Scientist: The target is a cold shock domain-containing protein from Bradyrhizobium: MTKIGEVKSWNDERGFGFLRVDGYDIFCHASALPRGTTKLQVGVHVGFEVGINERTGKPMATNVRRIVANQLPVYSRPRPPDRRGVCRRGFTLGACHQ

The starting design is a nanobody: QVQLQESGGGLVQAGGSLRLSCAASGNIFNSLGMGWYRQAPGKEREFVAAILGSGSTRYADSVKGRFTISRDNAKNTVYLQMNSLKPEDTAVYYCASLLGQYWGQGTQVTVSS

Structure prediction before any mutation:
Amino acid sequence: MTKIGEVKSWNDERGFGFLRVDGYDIFCHASALPRGTTKLQVGVHVGFEVGINERTGKPMATNVRRIVANQLPVYSRPRPPDRRGVCRRGFTLGACHQ
Amino acid sequence: QVQLQESGGGLVQAGGSLRLSCAASGNIFNSLGMGWYRQAPGKEREFVAAILGSGSTRYADSVKGRFTISRDNAKNTVYLQMNSLKPEDTAVYYCASLLGQYWGQGTQVTVSS
């Protein structure tokens, strides 16, 4: 099942980064990128599948590919932010539901 | 908050079977998946099996072909069917969210020869 995430960070020297999806960050190694691509730019949207490192049991992104904004489903048009499930306490976000 | 409760552990002879259950209180539909981990005395906790949000499954090499993970979304429950049990499967089994933020208390599985 394909997920859509936004690149939150990328460590070019070590060849990995994190993708934000559904309020969570998931690890992405450069080896999951398409042939010829060695890094991602922060803020880019990508499609990916969730995999797992079977030695450690930790989740990671697989089959990563770049997605341009006009490829998002029409039914995904932004609605005004709904603040009902979101709380702020000190330095953290999302404490009420997540 | 999410709470996880394992059940179904116990004592079983080698070659036998057990089915573990992991009931979640709270909404786990937003998780990337759930997994089973185990810890034998004096050893580090190790990965056993995972079921991803997609329904895809993954297994540690030591349990492939013997263990099956599944989930019932309506009951908010994840299962581990353990067949052909061996004494080296003896451990406390934990269910957990794959990001590691929620863990159960564990259920003891003891496999006697």

How does it sit?

Colleague: Every structure and binding change here is computed, not measured. Numbering runs sequentially along each chain, with no antibody scheme. The nanobody covers a patch made mostly of strands. Its Phe47, Ala50, Arg58 and Leu98 surround target Ile52, while Leu32, Leu52 and Leu99 rest on target Pro59, Val50 and Tyr24 respectively. Framework Tyr37 hydrogen-bonds to the backbone of target Gly57, and framework Lys64 forms a salt bridge with target Glu54. This design is the first template, the running best on which each variant is built.

Scientist: In CDR3, Gly100 has no steady contact and Gln101 grazes target Tyr24. Does binding rise after Gly100Leu/Gln101Tyr?

Colleague: No, it is predicted to stay about flat, so the template stands. Leu99 gains target Ile26, but neither new side chain finds a steady partner, which probably limits their value.

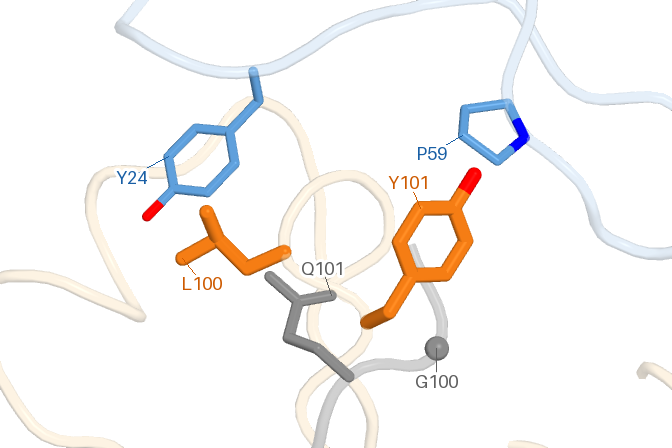
Gly100Leu/Gln101Tyr near target Tyr24 and Pro59, with old side chains gray, new ones orange and target residues blue. These views use one predicted model apiece and draw its polar contacts as dashes; the description keeps to bonds found in a majority of the models.

Scientist: Gly33 in CDR1 makes no steady contact. What's the verdict on Gly33Phe?

Colleague: Unfavourable, with weaker predicted binding and no reliable placement on the target. Perhaps this arrangement lacks room for a ring.

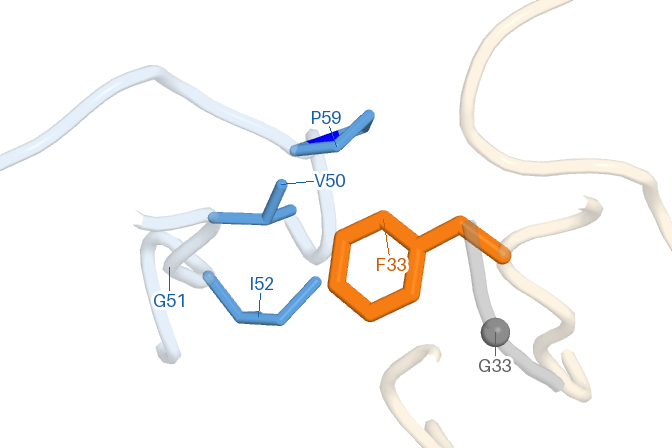
Gly33Phe beside target Val50, Gly51, Ile52 and Pro59.

Scientist: In CDR2, Ala50 touches target Ile52, and Leu52 touches target Val50. Is Ala50Leu/Leu52Pro harmful or helpful?

Colleague: Harmful, the prediction suggests, and the docking becomes uncertain. Leucine may crowd a snug site, or proline may distort the backbone.

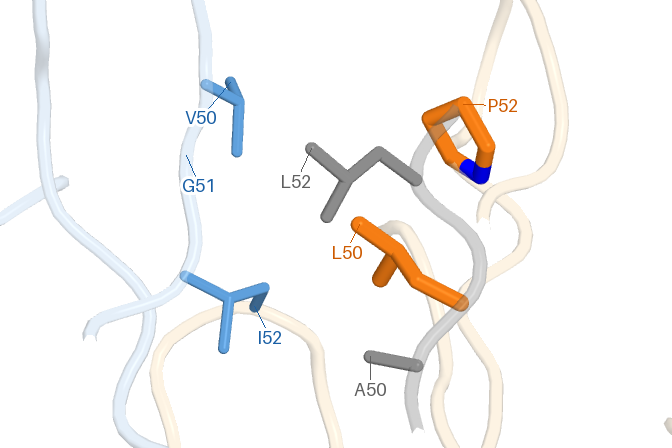
Ala50Leu/Leu52Pro with target Val50, Gly51 and Ile52.

Scientist: Besides Leu52 on target Val50, CDR2 has Arg58 against target Ile52 and Glu54, and Tyr59 brushing that glutamate. Up, down or flat after Leu52Ile/Arg58Gln/Tyr59Arg?

Colleague: Predicted binding goes down, with no clear pose. Losing arginine's long, positive side chain beside an acid could matter, but the three mutations can't be separated.

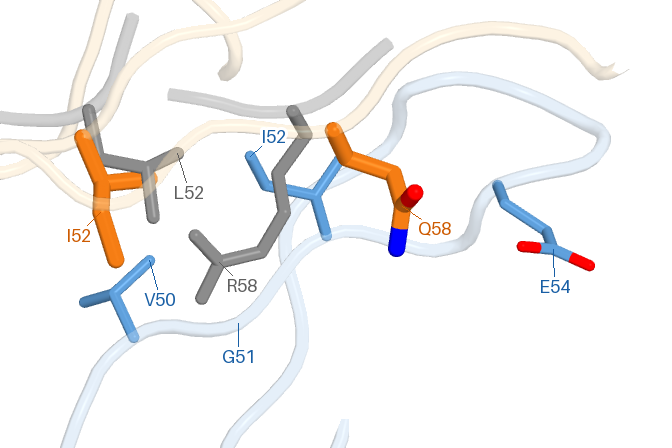
Arg58Gln and Leu52Ile near target Val50, Ile52 and Glu54.

Scientist: CDR3's Leu98 lies against target Ile52 and Pro59, and Arg58 shares that isoleucine. Is Arg58Asn/Leu98Asp tolerated without loss of affinity?

Colleague: No, predicted affinity drops and the placement is unresolved. Both replacements are short and polar, and burying aspartate against hydrophobic residues is likely costly.

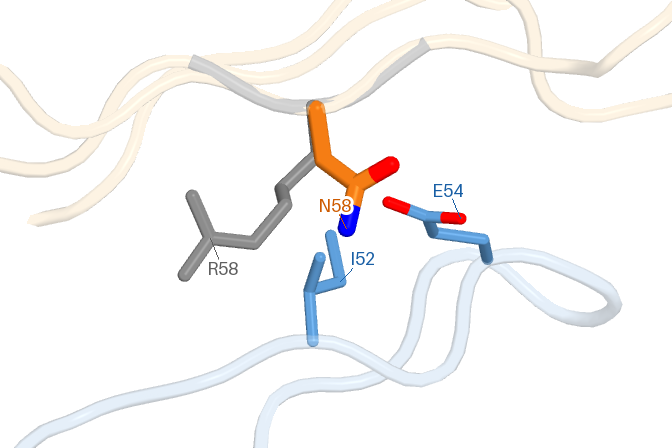
Arg58Asn near target Ile52 and Glu54, laid onto the template's pose.

Scientist: Take Leu52, on target Val50, and Tyr59, at the edge of target Glu54. What does Leu52Ile/Tyr59Pro do to complex formation?

Colleague: It is predicted to be disfavoured, with no dependable pose. Isoleucine branches closer to the backbone and may fit differently, while proline could disrupt the nanobody's strand.

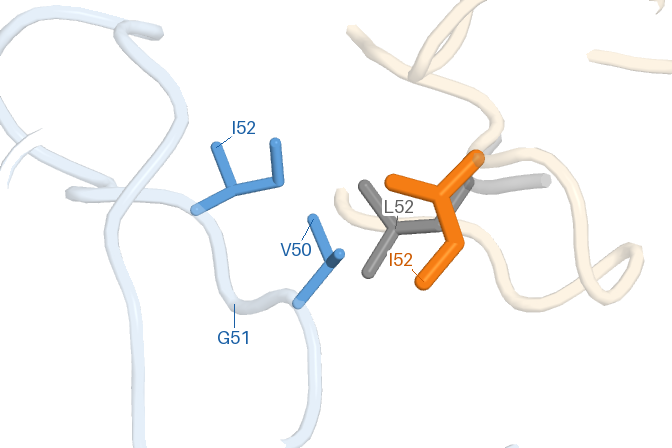
Leu52Ile facing target Val50, Gly51 and Ile52.

Scientist: Asn30 and Tyr102 have no steady partners, while Ala50 meets target Ile52. Does binding rise after Asn30Ser/Ala50Ser/Tyr102Leu?

Colleague: No, it is expected to fall, and the docking is unclear. A hydroxyl may suit the isoleucine less than alanine's methyl does, though the other mutations could contribute.

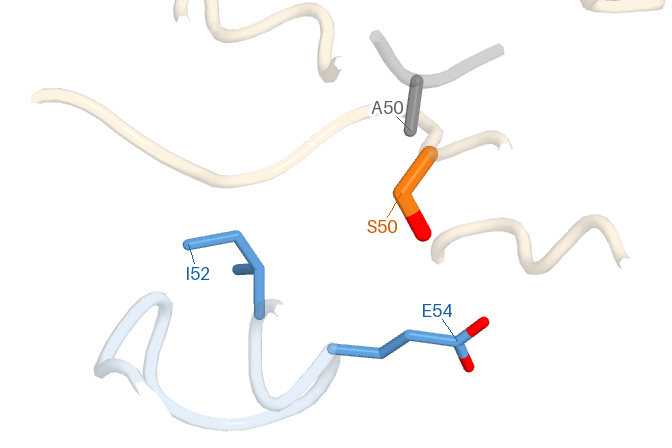
Ala50Ser near target Ile52 and Glu54.

Scientist: Leu52 and Leu98 cover target Val50, Ile52 and Pro59, and CDR2's Ser54 skims target Met1. Your verdict on Leu52Val/Ser54Arg/Leu98Ile?

Colleague: Unfavourable: modelled binding weakens and no convincing pose emerges. Both leucine replacements stay hydrophobic, so shape may matter, unless the bulky arginine is responsible.

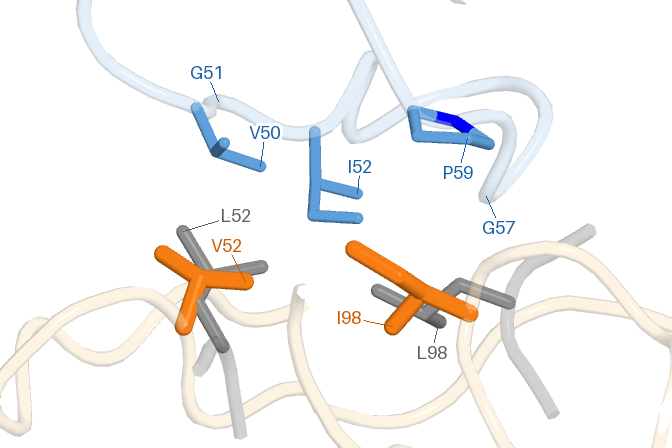
Leu98Ile and Leu52Val by target Val50, Ile52 and Pro59.

Scientist: Ser54 and Tyr59 only graze target Met1 and Glu54, respectively. Is Ser54Leu/Tyr59Glu harmful or helpful?

Colleague: Harmful, as modelled, with the placement in doubt. Such light contacts explain little, though the new glutamate might repel target Glu54.

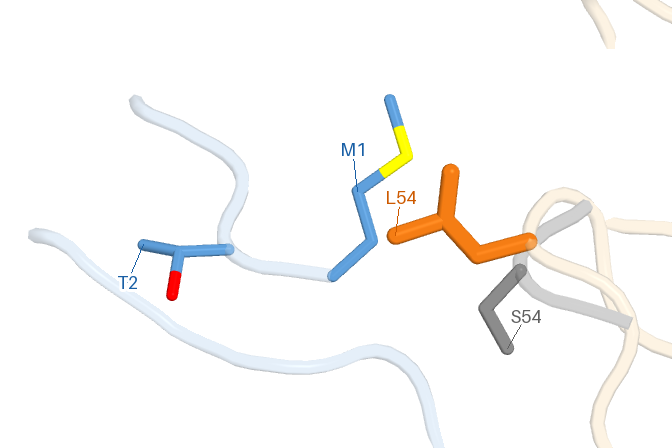
Ser54Leu near target Met1 and Thr2, laid onto the template's pose.

Scientist: Leu32 rests on target Pro59, Ala50 on target Ile52, and Tyr102 has no steady contact. Up, down or flat after Leu32Phe/Ala50Arg/Tyr102Gly?

Colleague: Down, by prediction, without a settled pose. Every replacement of Ala50 has accompanied a loss, hinting at a small nonpolar site, but none comes alone.

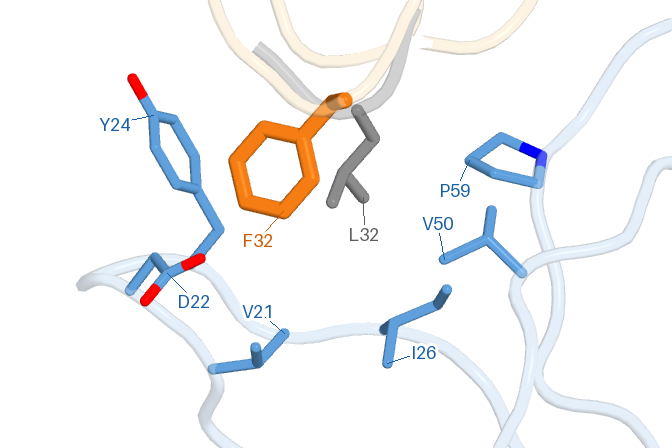
Leu32Phe near target Val21, Tyr24, Val50 and Pro59, laid onto the template's pose.

Scientist: Asn30 is free of steady contacts, Leu32 touches target Pro59, and Leu99 touches target Tyr24. Is Asn30Ser/Leu32Pro/Leu99Phe tolerated?

Colleague: Yes, with predicted affinity about unchanged, so the template stays. Ser30 brushes target Lys3 and Pro32 meets target Val50. Phe99 spans target Tyr24, Ile26 and Pro59, and Gln101 hydrogen-bonds to that tyrosine. Gains and losses may simply cancel.

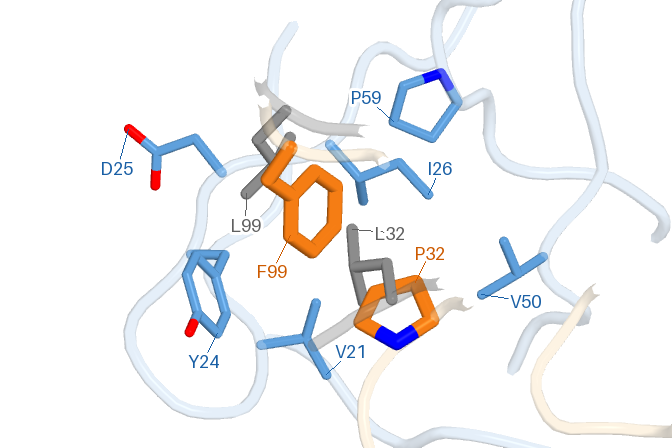
Leu99Phe and Leu32Pro among target Tyr24, Ile26, Val50 and Pro59.

Scientist: Met34, Gly53 and Gly100, one in each CDR, all lack steady contacts. How does Met34Asp/Gly53Pro/Gly100Leu affect complex formation?

Colleague: It is predicted to be favoured, and this becomes the template. The pose shifts, putting Pro53 on target Val50 and Leu100 on target Tyr24. Ser31 gains a backbone hydrogen bond with target Lys3, and Leu52 and Leu99 pick up target Gly51 and Ile26. Replacing glycines plausibly adds hydrophobic surface and steadies the loops. Asp34 has no steady target contact, and no single mutation can take the credit.

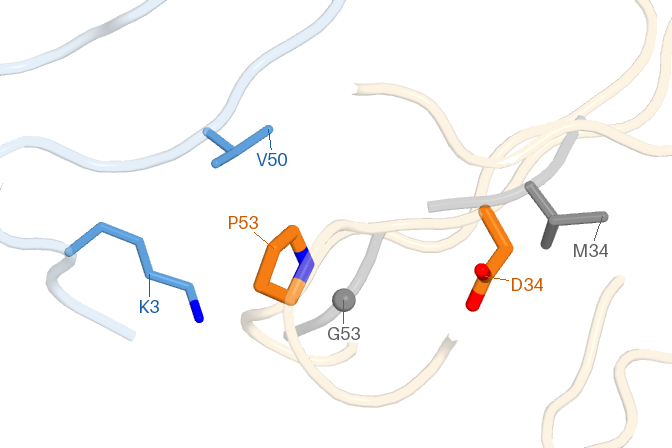
Gly53Pro and Met34Asp with target Lys3 and Val50.

Scientist: Arg58 now lies against target Ile52 and Glu54, forming a salt bridge with the latter, and Leu100 touches target Tyr24. Does binding rise after Arg58Phe/Leu100Phe?

Colleague: No, it is predicted to fall sharply, leaving no trustworthy pose. Phenylalanine cannot make that salt bridge, and either ring could crowd the interface.

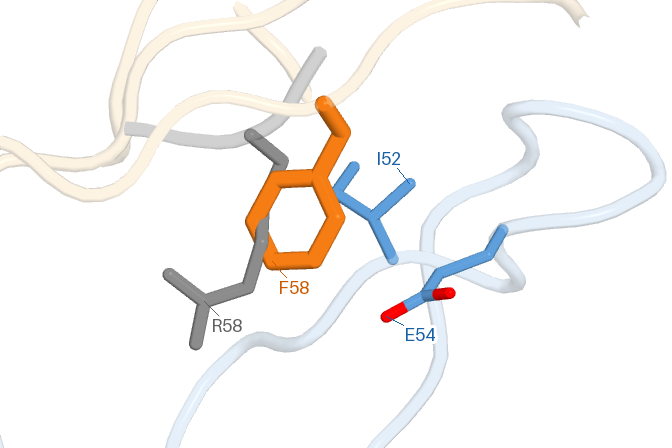
Arg58Phe beside target Ile52 and Glu54.

Scientist: Gly33 still has no steady partner. What's the verdict on Gly33Phe in this template?

Colleague: Very favourable: predicted binding improves greatly, and the mutation is carried forward. The pose shifts again, with Phe33 bridging target Val50, Ile52 and Pro59. Leu32 gains target Val21, Leu98 gains target Tyr24, and Leu100 gains target Lys58. Phe47 and Arg58 lose their packing against target Glu54, and Leu52 loses target Ile52. Since the same mutation hurts the starting design, the intervening three probably position the nanobody so the ring can reach this hydrophobic patch.

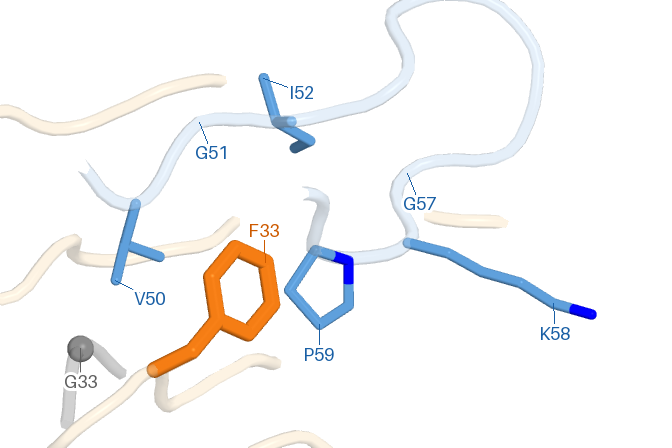
Gly33Phe among target Val50, Ile52, Gly57 and Pro59.

Scientist: Asn30 has no steady contact, and Gln101 now leans on target Tyr24. Is Asn30His/Gln101Tyr harmful or helpful?

Colleague: Helpful, according to the prediction, and both join the template. Tyr101 keeps the contact with target Tyr24 and adds a hydrogen bond to the backbone of target Asp25. His30 finds no steady partner, so tyrosine is the likelier contributor, though it isn't isolated. It found no partner in the first variant, so the shifted pose may bring it within reach.

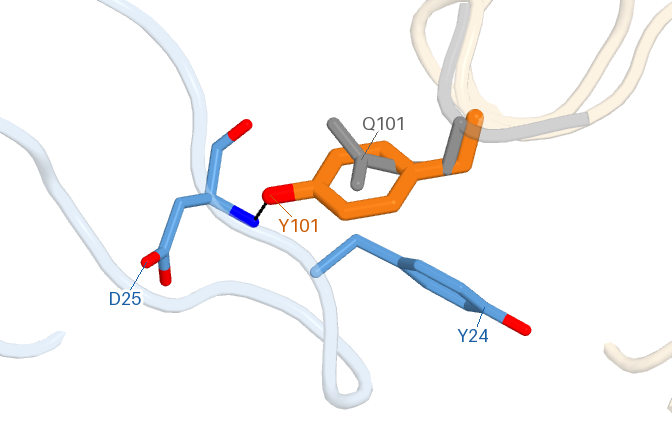
Gln101Tyr beside target Tyr24 and Asp25.

Scientist: Leu32 now sits against target Asp22 and Tyr24. Up, down or flat after Leu32Pro?

Colleague: Down, in the prediction, so leucine stays. Proline only skims target Lys3 and Val50, apparently too short to maintain leucine's contacts. Its earlier tolerance came in a different pose, alongside other mutations.

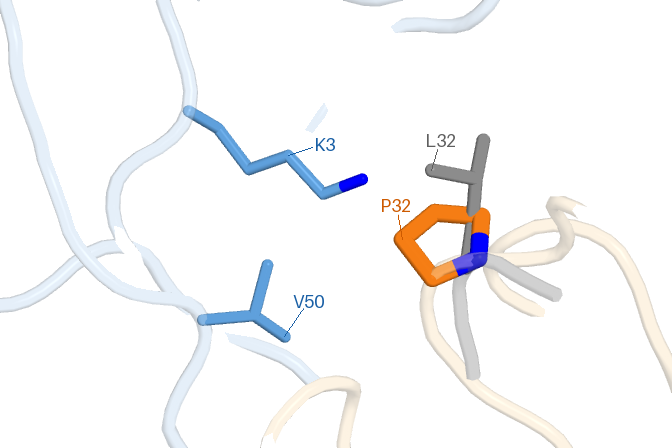
Leu32Pro near target Lys3 and Val50, with the template laid onto the variant's pose.

Scientist: Leu52 now only brushes target Val50 and Gly51. Is Leu52Gln tolerated?

Colleague: No, predicted affinity falls steeply and the docking becomes unreliable. Those faint contacts don't explain so large a loss. Leucine may support the binding loops' shape, which would fit the decline of every variant that replaces it.

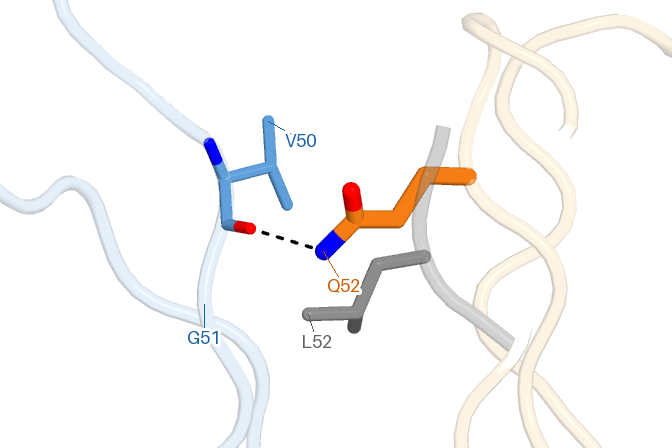
Leu52Gln near target Val50 and Gly51.

Scientist: Which design comes out best overall?

Colleague: The one carrying Asn30His/Gly33Phe/Met34Asp/Gly53Pro/Gly100Leu/Gln101Tyr, with a confidently modelled interface and far better predicted binding than the start: QVQLQESGGGLVQAGGSLRLSCAASGNIFHSLFDGWYRQAPGKEREFVAAILPSGSTRYADSVKGRFTISRDNAKNTVYLQMNSLKPEDTAVYYCASLLLYYWGQGTQVTVSS

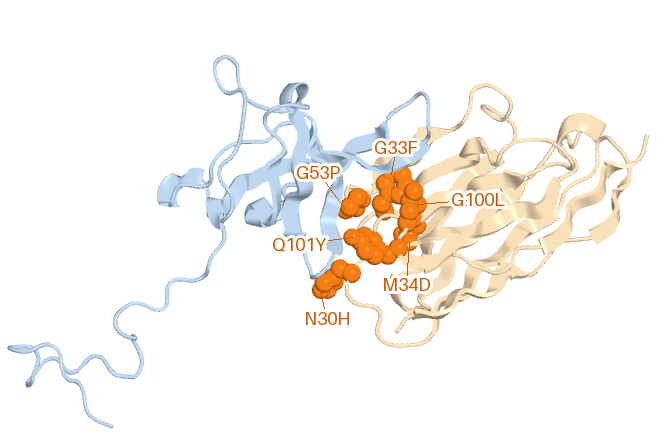
The final complex, with the target pale blue, the nanobody pale orange and side chains that differ from the start as orange spheres.

Scientist: So what does this target want from a binder?

Colleague: The predictions favour hydrophobic cover for two neighbouring areas. Target Val50, Ile52 and Pro59 take an aromatic ring at nanobody position 33, once the surrounding loops allow it, flanked by Pro53 and Phe47. Target Tyr24 gathers the nanobody's Leu32, Leu98, Leu99, Tyr101 and Tyr102, while Leu100 covers target Lys58 and Pro59. Polar anchors complete the fit: Tyr37 and Tyr101 bond to the target backbone at Gly57 and Asp25, and Arg58 pairs with target Glu54.

On the nanobody, the predictions argue against glutamine at 52 and, in the final pose, proline at 32. Less certainly, since those mutations come in groups, they favour keeping Ala50 small and nonpolar and retaining Arg58, Tyr59 and Leu98. They also favour judging each side chain in its current pose, because a ring that hurts one template can greatly help another.